# Substitutions in a nanobody against a Mor domain protein

The target is a Mor transcription activator domain-containing protein from Caldovatus sediminis: MVEIPPPAELSRLAALIGGEATLRLIEAHGGTRIFVPARPNQGHPLARTIGLEAARALAAEWGSTWLKVPLCRHWRVRVYRARGESYKAIARRLGMDESGVWRILHAARMTGEARQTDLFSET

The starting binder is a 120-residue nanobody: QVQLQESGGGLVQPGGSLRLSCAASGSILSDYSVGWYRQDPGKGRELVALILRVGNTYYAGSVKGRFTISRDNAKNTVYLEMSSLKPEDTAVYYCNAGRTLIRSDELDFWGQGTQVTVSS

Folding the sequences together gives this model.
């Protein structure tokens, strides 16, 4: 389970494949597009990234189309900070400066940011 | 082109129940993933329940076991059945419909909202 829930705009994706697979997809393909085949196999880059079962679930909802994968820097900053990475390490990893990292972390505390709690399937 | 109308909000005592409705016109709602969001003043919108196009349902942890989302395709309507209501459930509730996996304020449709107030 990812320590920080995904932002609300990722709700449909996270509901389908879970928070951890959503993070893996964003880390691997953020800022680019990936084709979601109608019938993914184990060799497809999507299946290698999120696993075959998750890829099939995604295909059932979104098959035969392109998925534009967001960068999600705000979410990733919070995730990596929760995992113990320093401001400097996070800034290097994401290609941003330390003040940007600070602003994201402190803005969330200051504004009472709309929180997306964990989503649970009925099963 | 899609218009969403929420209804069913109101004032209720703690422990009470309400059923919210999201009726659609201008398109077939079963072609969309539909979510209920709630919003406190001065804060962003929190997703509380989601039903995907294929029918799978998901809930925020704070409402799981108390809220149920469902779809009635014959009435082109999505419902949120709310039970065991608590004061922290007080909010404006919004219906959202979209076809994309990543929610898009430009491509998604929103209702105008309905107020739910849980107060003794």
């Amino acid at each position: 389970m990812v320590e920080i829930p995904p932002p609300a705009e990722l709700s449909r994706l996270a509901a389908l494949i879970g928070g951890e697979a959503t993070l893996r997809l964003i880390e691997a393909h953020g800022g680019t597009r990936i084709f979601v085949p109608a019938r993914p196999n184990q060799g497809h880059p999507l299946a290698r990234t999120i696993g075959l079962e998750a890829a099939r679930a995604l295909a059932a909802e979104w098959g035969s189309t392109w998925l534009k994968v967001p960068l999600c820097r705000h979410w990733r900053v919070r995730v990596y900070r929760a995992r113990g990475e320093s401001y400097k390490a996070i800034a290097r990893r994401l290609g941003m400066d330390e003040s940007g990292v600070w602003r994201i972390l402190h803005a969330a505390r200051m504004t009472g940011e709309a929180r997306q709690t964990d989503l649970f399937s009925e099963t | 082109q899609v218009q969403l109308q929420e209804s069913g909000g109101g004032l209720v005592q703690p422990g009470g129940s309400l059923r919210l409705s999201c009726a659609a016109s201008g398109s077939i709602l079963s072609d969309y993933s539909v979510g209920w969001y709630r919003q406190d003043p001065g804060k962003g919108r929190e997703l509380v329940a989601l039903i995907l196009r294929v029918g799978n349902t998901y809930y925020a942890g704070s409402v799981k076991g108390r809220f149920t989302i469902s779809r009635d395709n014959a009435k082109n309507t999505v419902y949120l059945e709310m039970s065991s209501l608590k004061p922290e459930d007080t909010a404006v509730y919004y219906c959202n419909a979209g076809r994309t996996l990543i929610r898009s304020d430009e491509l998604d449709f929103w209702g105008q909202g309905t107020q739910v107030t849980v107060s003794s």

The site centres on the target's helical residue R12, which binder S33, L50, L52, N96 and D108 all approach. Beside it, CDR3 covers a hydrophobic patch including target L13, W62 and L67, while CDR2 meets target A15, L16 and E61.

All structures and binding effects here are predicted, not measured. Numbering is sequential along each chain, with no antibody scheme. Substituted residues belong to the binder, and the partners they contact belong to the target. Each mutant is built on, and compared with, the baseline: the best design so far.

## G98E

G98, in CDR3, only grazes target R12. The mutant is predicted to perform worse than the baseline. E98 forms a salt bridge to R12, but binder D108 loses its own, and T100 loses a backbone hydrogen bond there. The new acid probably competes with existing partners.

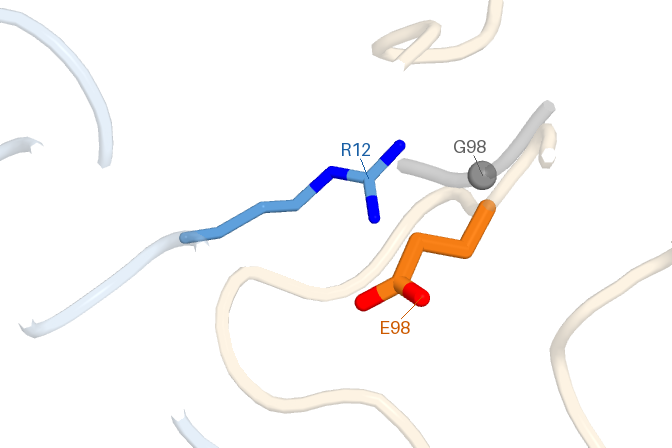
G98E beside target R12, with the old side chain gray, the new one orange and target residues blue. Here and below, any dashes link polar atoms that lie close in one sampled model; the text counts only contacts that most of the models share.

## Y58D, N96Y and I102L

Y58 in CDR2 rests on target A15. In CDR3, N96 hydrogen-bonds to R12, and I102 contacts L10, L13 and P70. The mutant's predicted affinity trails the baseline's by far. No reliable pose emerges, so the cause stays open.

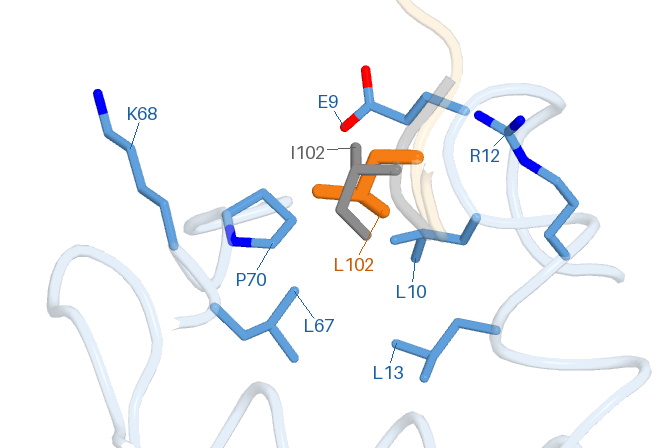
I102L with target L10, L13, P70 and their neighbours.

## R53P, Y59R and G98R

R53 in CDR2 makes a salt bridge and a hydrogen bond with target E61. Nearby Y59 has no lasting contact, and G98 skims R12. Following these substitutions, modelled binding is severely impaired. The pose is uncertain; proline cannot keep the salt bridge, but any of the three could be responsible.

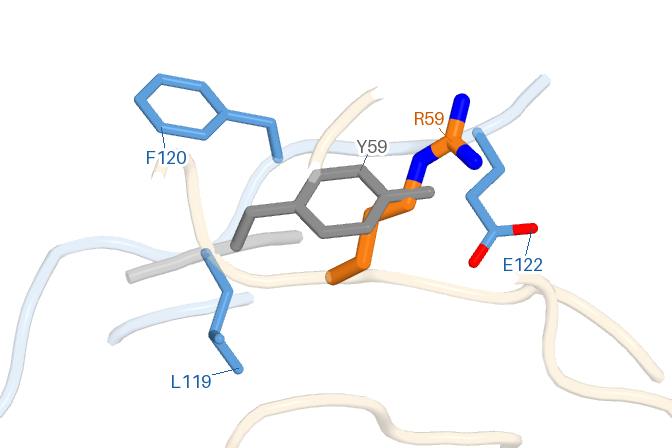
Y59R with target L119, F120 and E122.

## R53I, N96W and L101A

R53 pairs with target E61 and N96 with R12, while L101 in CDR3 nestles among target R12, L13, L58, W62 and L67. This is likely a much poorer binder than the baseline. It has no dependable placement, plausibly because three interface side chains change character at once.

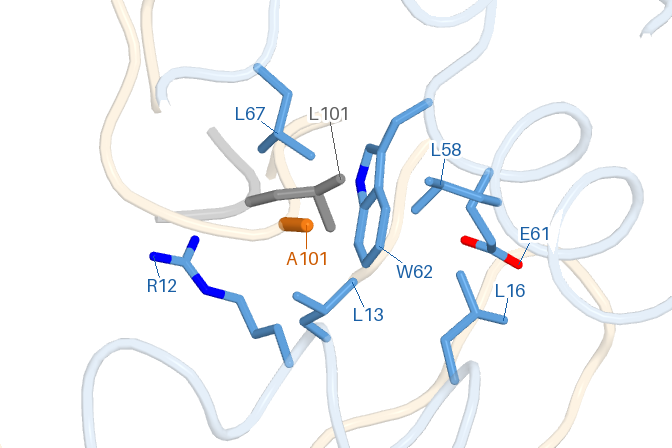
L101A with target residues including L13, W62 and L67.

## L50R, V54Y and T57I

Along CDR2, L50 lies against target R12, V54 brushes A60 and E61, and T57 makes no persistent contact. The predicted grip loosens. An arginine facing R12 could be repelled, but without a trustworthy pose this is conjecture.

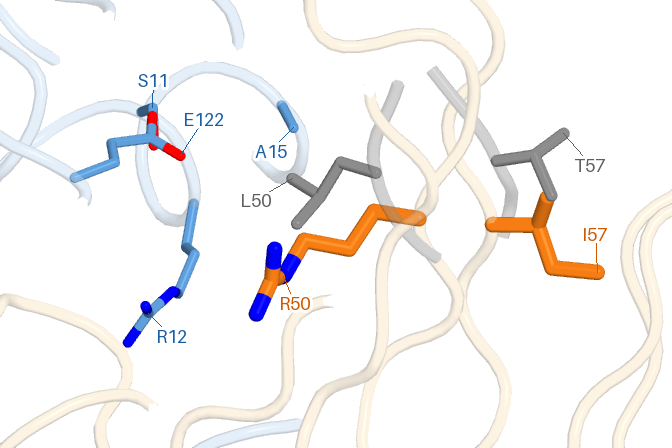
L50R and T57I with target S11, R12, A15 and E122.

## L101G, I102L and D108E

L101 and I102 cover the hydrophobic patch, and D108, also in CDR3, forms a salt bridge with target R12. The prediction places this mutant below the baseline. The binder shifts: G101 hardly reaches W62, L102 moves to L67 and K68, and E108 only grazes R12. Lost packing and lost charge pairing may both contribute.

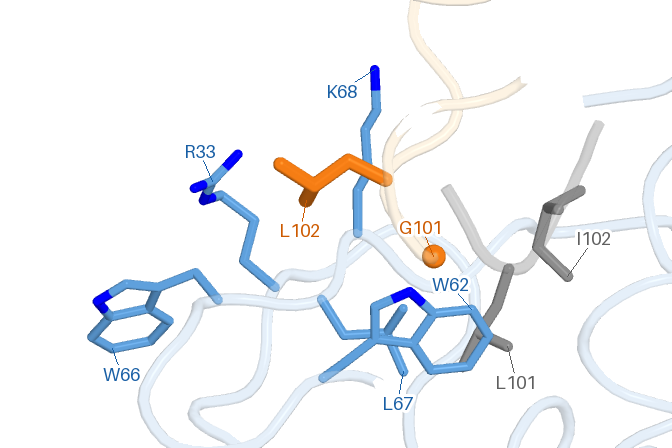
I102L and L101G near target W62, L67 and K68, with the old binder laid onto the new pose.

## Y58L

Y58 packs against target A15. The mutant is predicted to perform far better and becomes the baseline. Leucine keeps A15 and adds L119 in the target's C-terminal loop, while binder N56 gains a hydrogen bond to the A15 backbone. A compact, nonpolar side chain seems to fit between helix and loop better than the phenol ring.

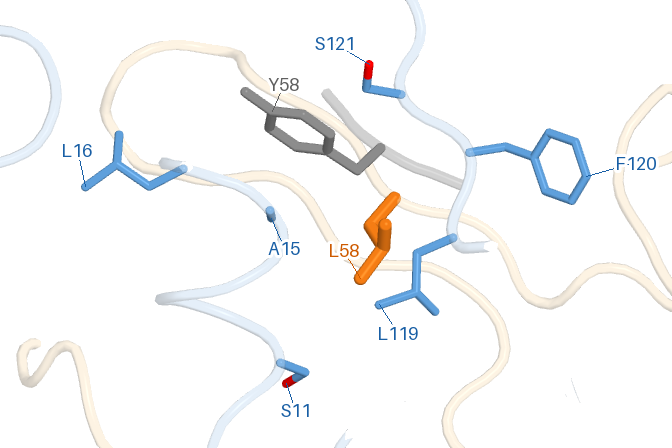
Y58L with target residues including A15, L119 and F120.

## A97S, G98W and D108W

A97 and G98 in CDR3 sit at the fringe of target R12, and D108 pairs with its charge. Predicted affinity falls far short of the baseline's. No pose is convincing, though two tryptophans might crowd R12, and neither replaces the acid.

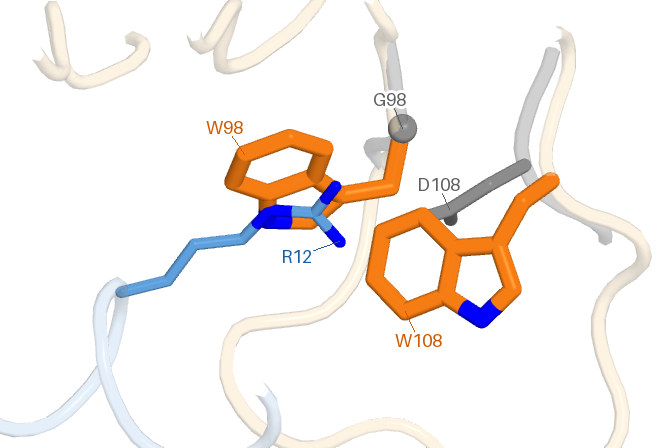
D108W and G98W near target R12, with the mutant laid onto the earlier design's pose.

## L58V

Binder L58 spans target A15 and L119. After this substitution, modelled binding is greatly impaired. Valine retains A15 but loses L119, and the hydrogen bond from binder N56 disappears. Hydrophobicity alone is apparently not enough, as valine is one carbon shorter and branches nearer the backbone.

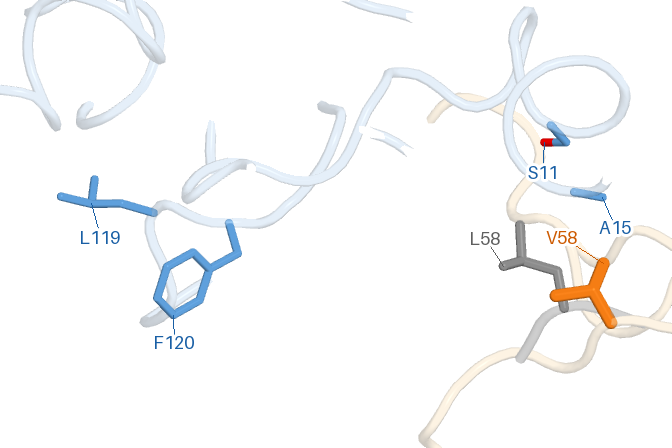
L58V with target S11, A15, L119 and F120.

## L101D

In this baseline, L101 lies on target W62 and L67. The mutant is likely a poorer binder. Aspartate leaves both to hydrogen-bond with S11 and contact R12, and binder R103 loses its hold on E9. The hydrophobic patch probably cannot accommodate a charge, and the new bonds do not compensate.

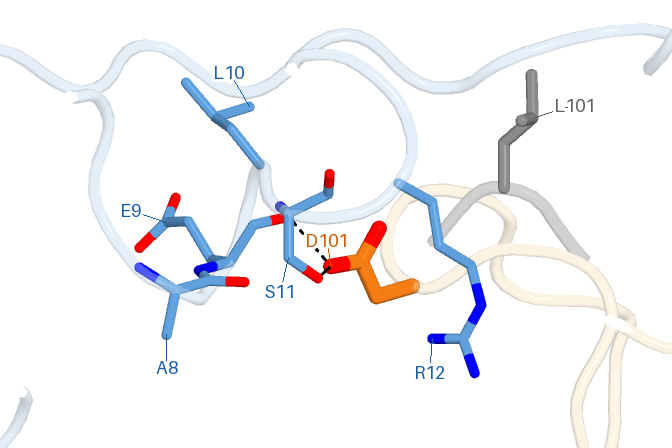
L101D near target E9, S11 and R12, with the old binder laid onto the new pose.

## V54R and T100Q

V54 lightly touches target L16 and E61. T100 in CDR3 rests on W62 and hydrogen-bonds to R12 through its backbone. The grip is expected to weaken. R54 gains hydrogen bonds to A60 and E61, but Q100 loses W62 and binder N56 releases A15. These mixed changes offer no clear explanation.

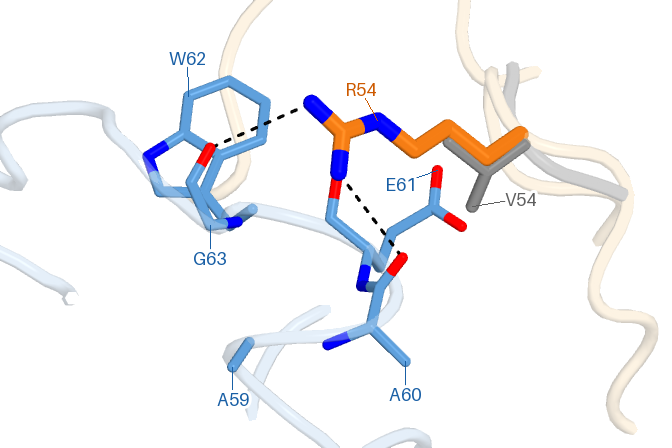
V54R near target A60, E61 and W62, with the old binder laid onto the new pose.

## D108E

D108 holds its salt bridge to target R12. The prediction puts this mutant far below the baseline. Glutamate keeps the charge yet makes no stable target contact. Its extra methylene presumably misplaces the carboxylate, so geometry matters as well as charge.

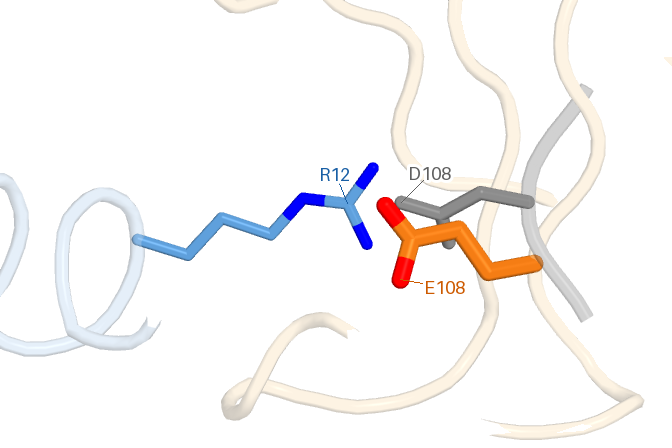
D108E with target R12.

## L101I and R103P

L101 contacts target W62 and L67. R103 in CDR3 lies against E9 and R12, with a backbone hydrogen bond to E9. The mutant is predicted to perform better and becomes the baseline. I101 adds target L13 and L58, and P103 keeps both packing partners without the hydrogen bond. Fuller packing or a stiffer loop may help, but the two cannot be separated.

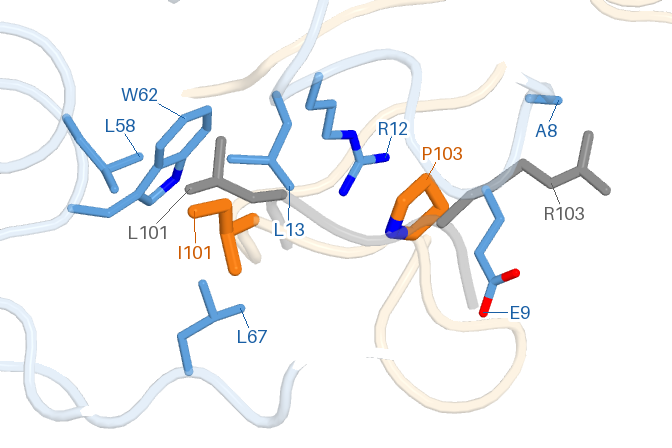
L101I and R103P with target residues including E9, R12, L13 and W62.

## R53Y, R99W and I101F

R53 pairs with target E61, the backbone of R99 in CDR3 hydrogen-bonds to W62, and I101 fills the hydrophobic patch. Computed affinity lags far behind the baseline's. W99 keeps the backbone bond, Y53 gives up the salt bridge, and F101 trades target L13 and L58 for K68 and P70. The ring at 101 may be too bulky, though it is not tested alone.

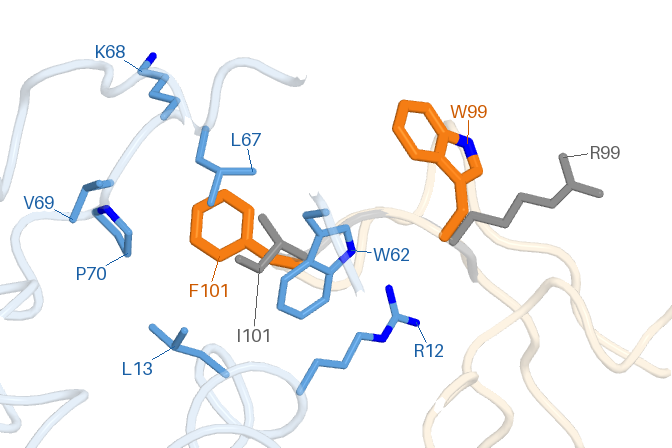
I101F and R99W with target residues including L13, W62, K68 and P70.

## N56K

N56 in CDR2 hydrogen-bonds to the backbone of target A15. Following the substitution, predicted binding is impaired. K56 bonds to the L16 backbone and packs on L16 instead. Framework E46 gains a salt bridge to target R115, but binder R38 also nears that positive charge. The contacts leave the net loss unexplained.

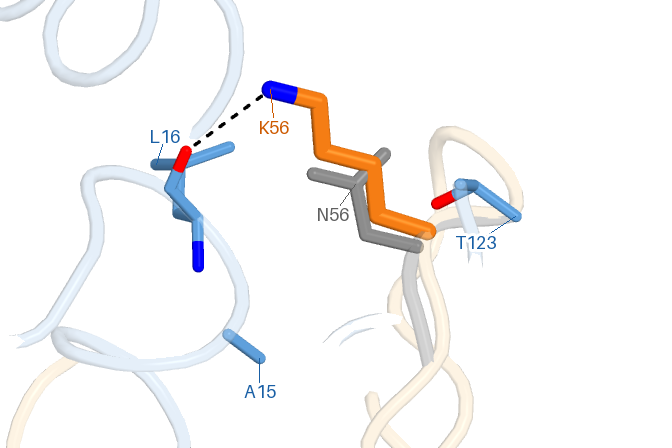
N56K with target A15, L16 and T123.

## N56K, R99K and T100G

N56 bonds to target A15, R99 to W62 through its backbone, and T100 to R12 through both backbone and side chain. This is likely a better binder, and it becomes the baseline. K56 now bonds to and packs on A15, while K99 and G100 keep their backbone bonds. Since N56K alone is unfavorable, the gain probably depends on one or both CDR3 substitutions, perhaps by letting the loop settle differently.

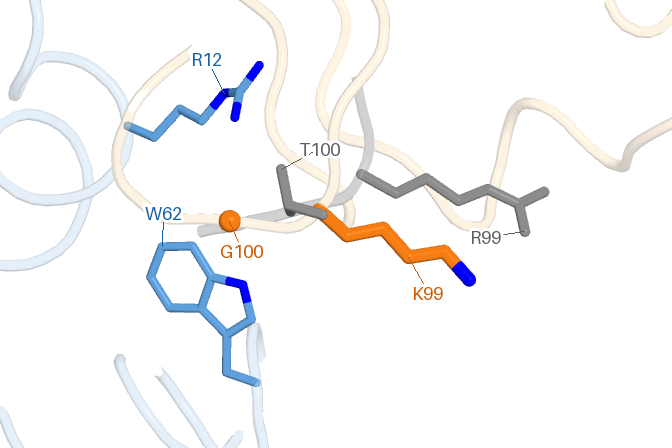
T100G and R99K with target R12 and W62.

## G98R and D108N

G98 borders target R12, and D108 balances its charge. The modelled grip slackens. R98 finds a salt bridge with target E113 but brings a positive charge against R12. N108 loses contact, and binder G100 loses its bond to R12. Less favorable charge around R12 is a reasonable explanation.

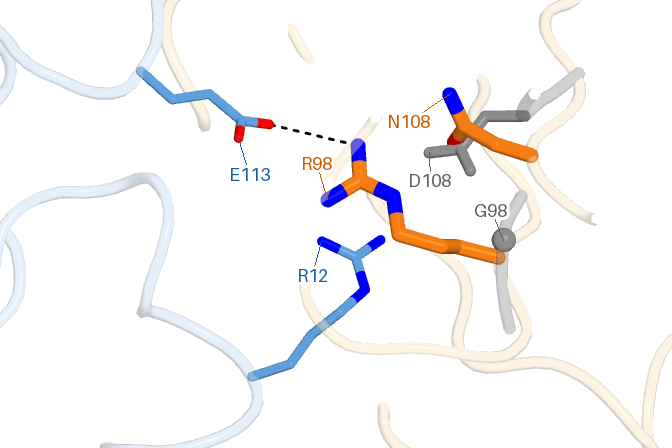
G98R and D108N with target R12 and E113.

## G100Y and D108Y

Both positions hold target R12, G100 by a backbone hydrogen bond and D108 by a salt bridge. The prediction ranks this mutant far below the baseline. The binder moves, with Y100 resting on W62 and Y108 only skimming A8 and R12. Losing both bonds to R12 probably outweighs the aromatic packing.

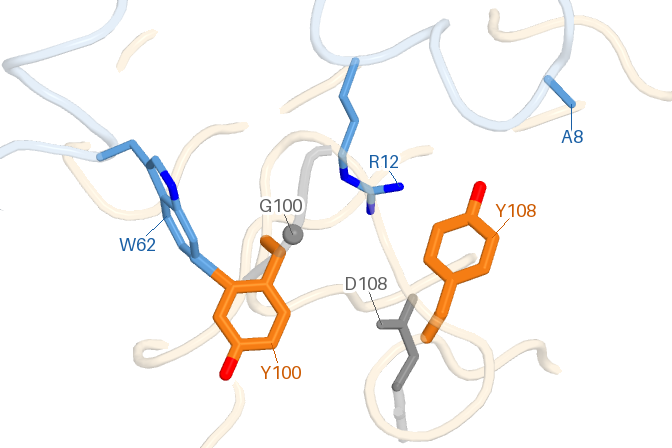
G100Y and D108Y with target A8, R12 and W62.

## The resulting design

The best design carries N56K, Y58L, R99K, T100G, L101I and R103P. It is predicted to bind far better than the start, with a confidently modelled interface.

Its sequence is: QVQLQESGGGLVQPGGSLRLSCAASGSILSDYSVGWYRQDPGKGRELVALILRVGKTLYAGSVKGRFTISRDNAKNTVYLEMSSLKPEDTAVYYCNAGKGIIPSDELDFWGQGTQVTVSS

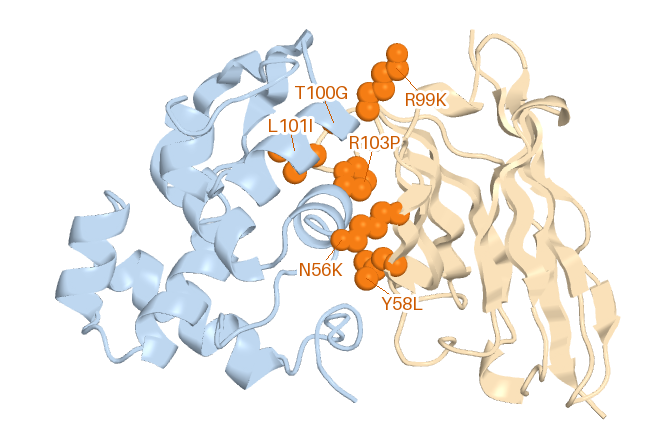
The final complex, with the target pale blue, the binder pale orange and side chains that differ from the start as orange spheres.

## What this target wants

The predictions favor a close fit around target R12: aspartate at binder 108 for the salt bridge, hydrogen bonds from N96 and the backbone at 100, and packing from L50 and L52. Glycine remains the preferred residue at 98.

They also favor aliphatic side chains of the appropriate shape at two places. Leucine at binder 58, the clearest single gain, finally contacts target S11, A15, L119 and F120. Isoleucine at 101, introduced alongside P103, covers target L13, W62, L67 and P70, with I102 beside it.

At the edges, binder R53 and V54 hold target E61, although the R53 salt bridge is absent in the end. Framework residues 46, 47, 61 and 62 meet the target's C-terminal loop. K56 is favored only in company with K99 and G100.

The predictions argue against lengthening or neutralizing D108, adding charge at 98, shortening binder L58 or putting an acid at 101. Aromatic residues at 98 to 101 or at 108 also fare poorly, though they appear only in combinations.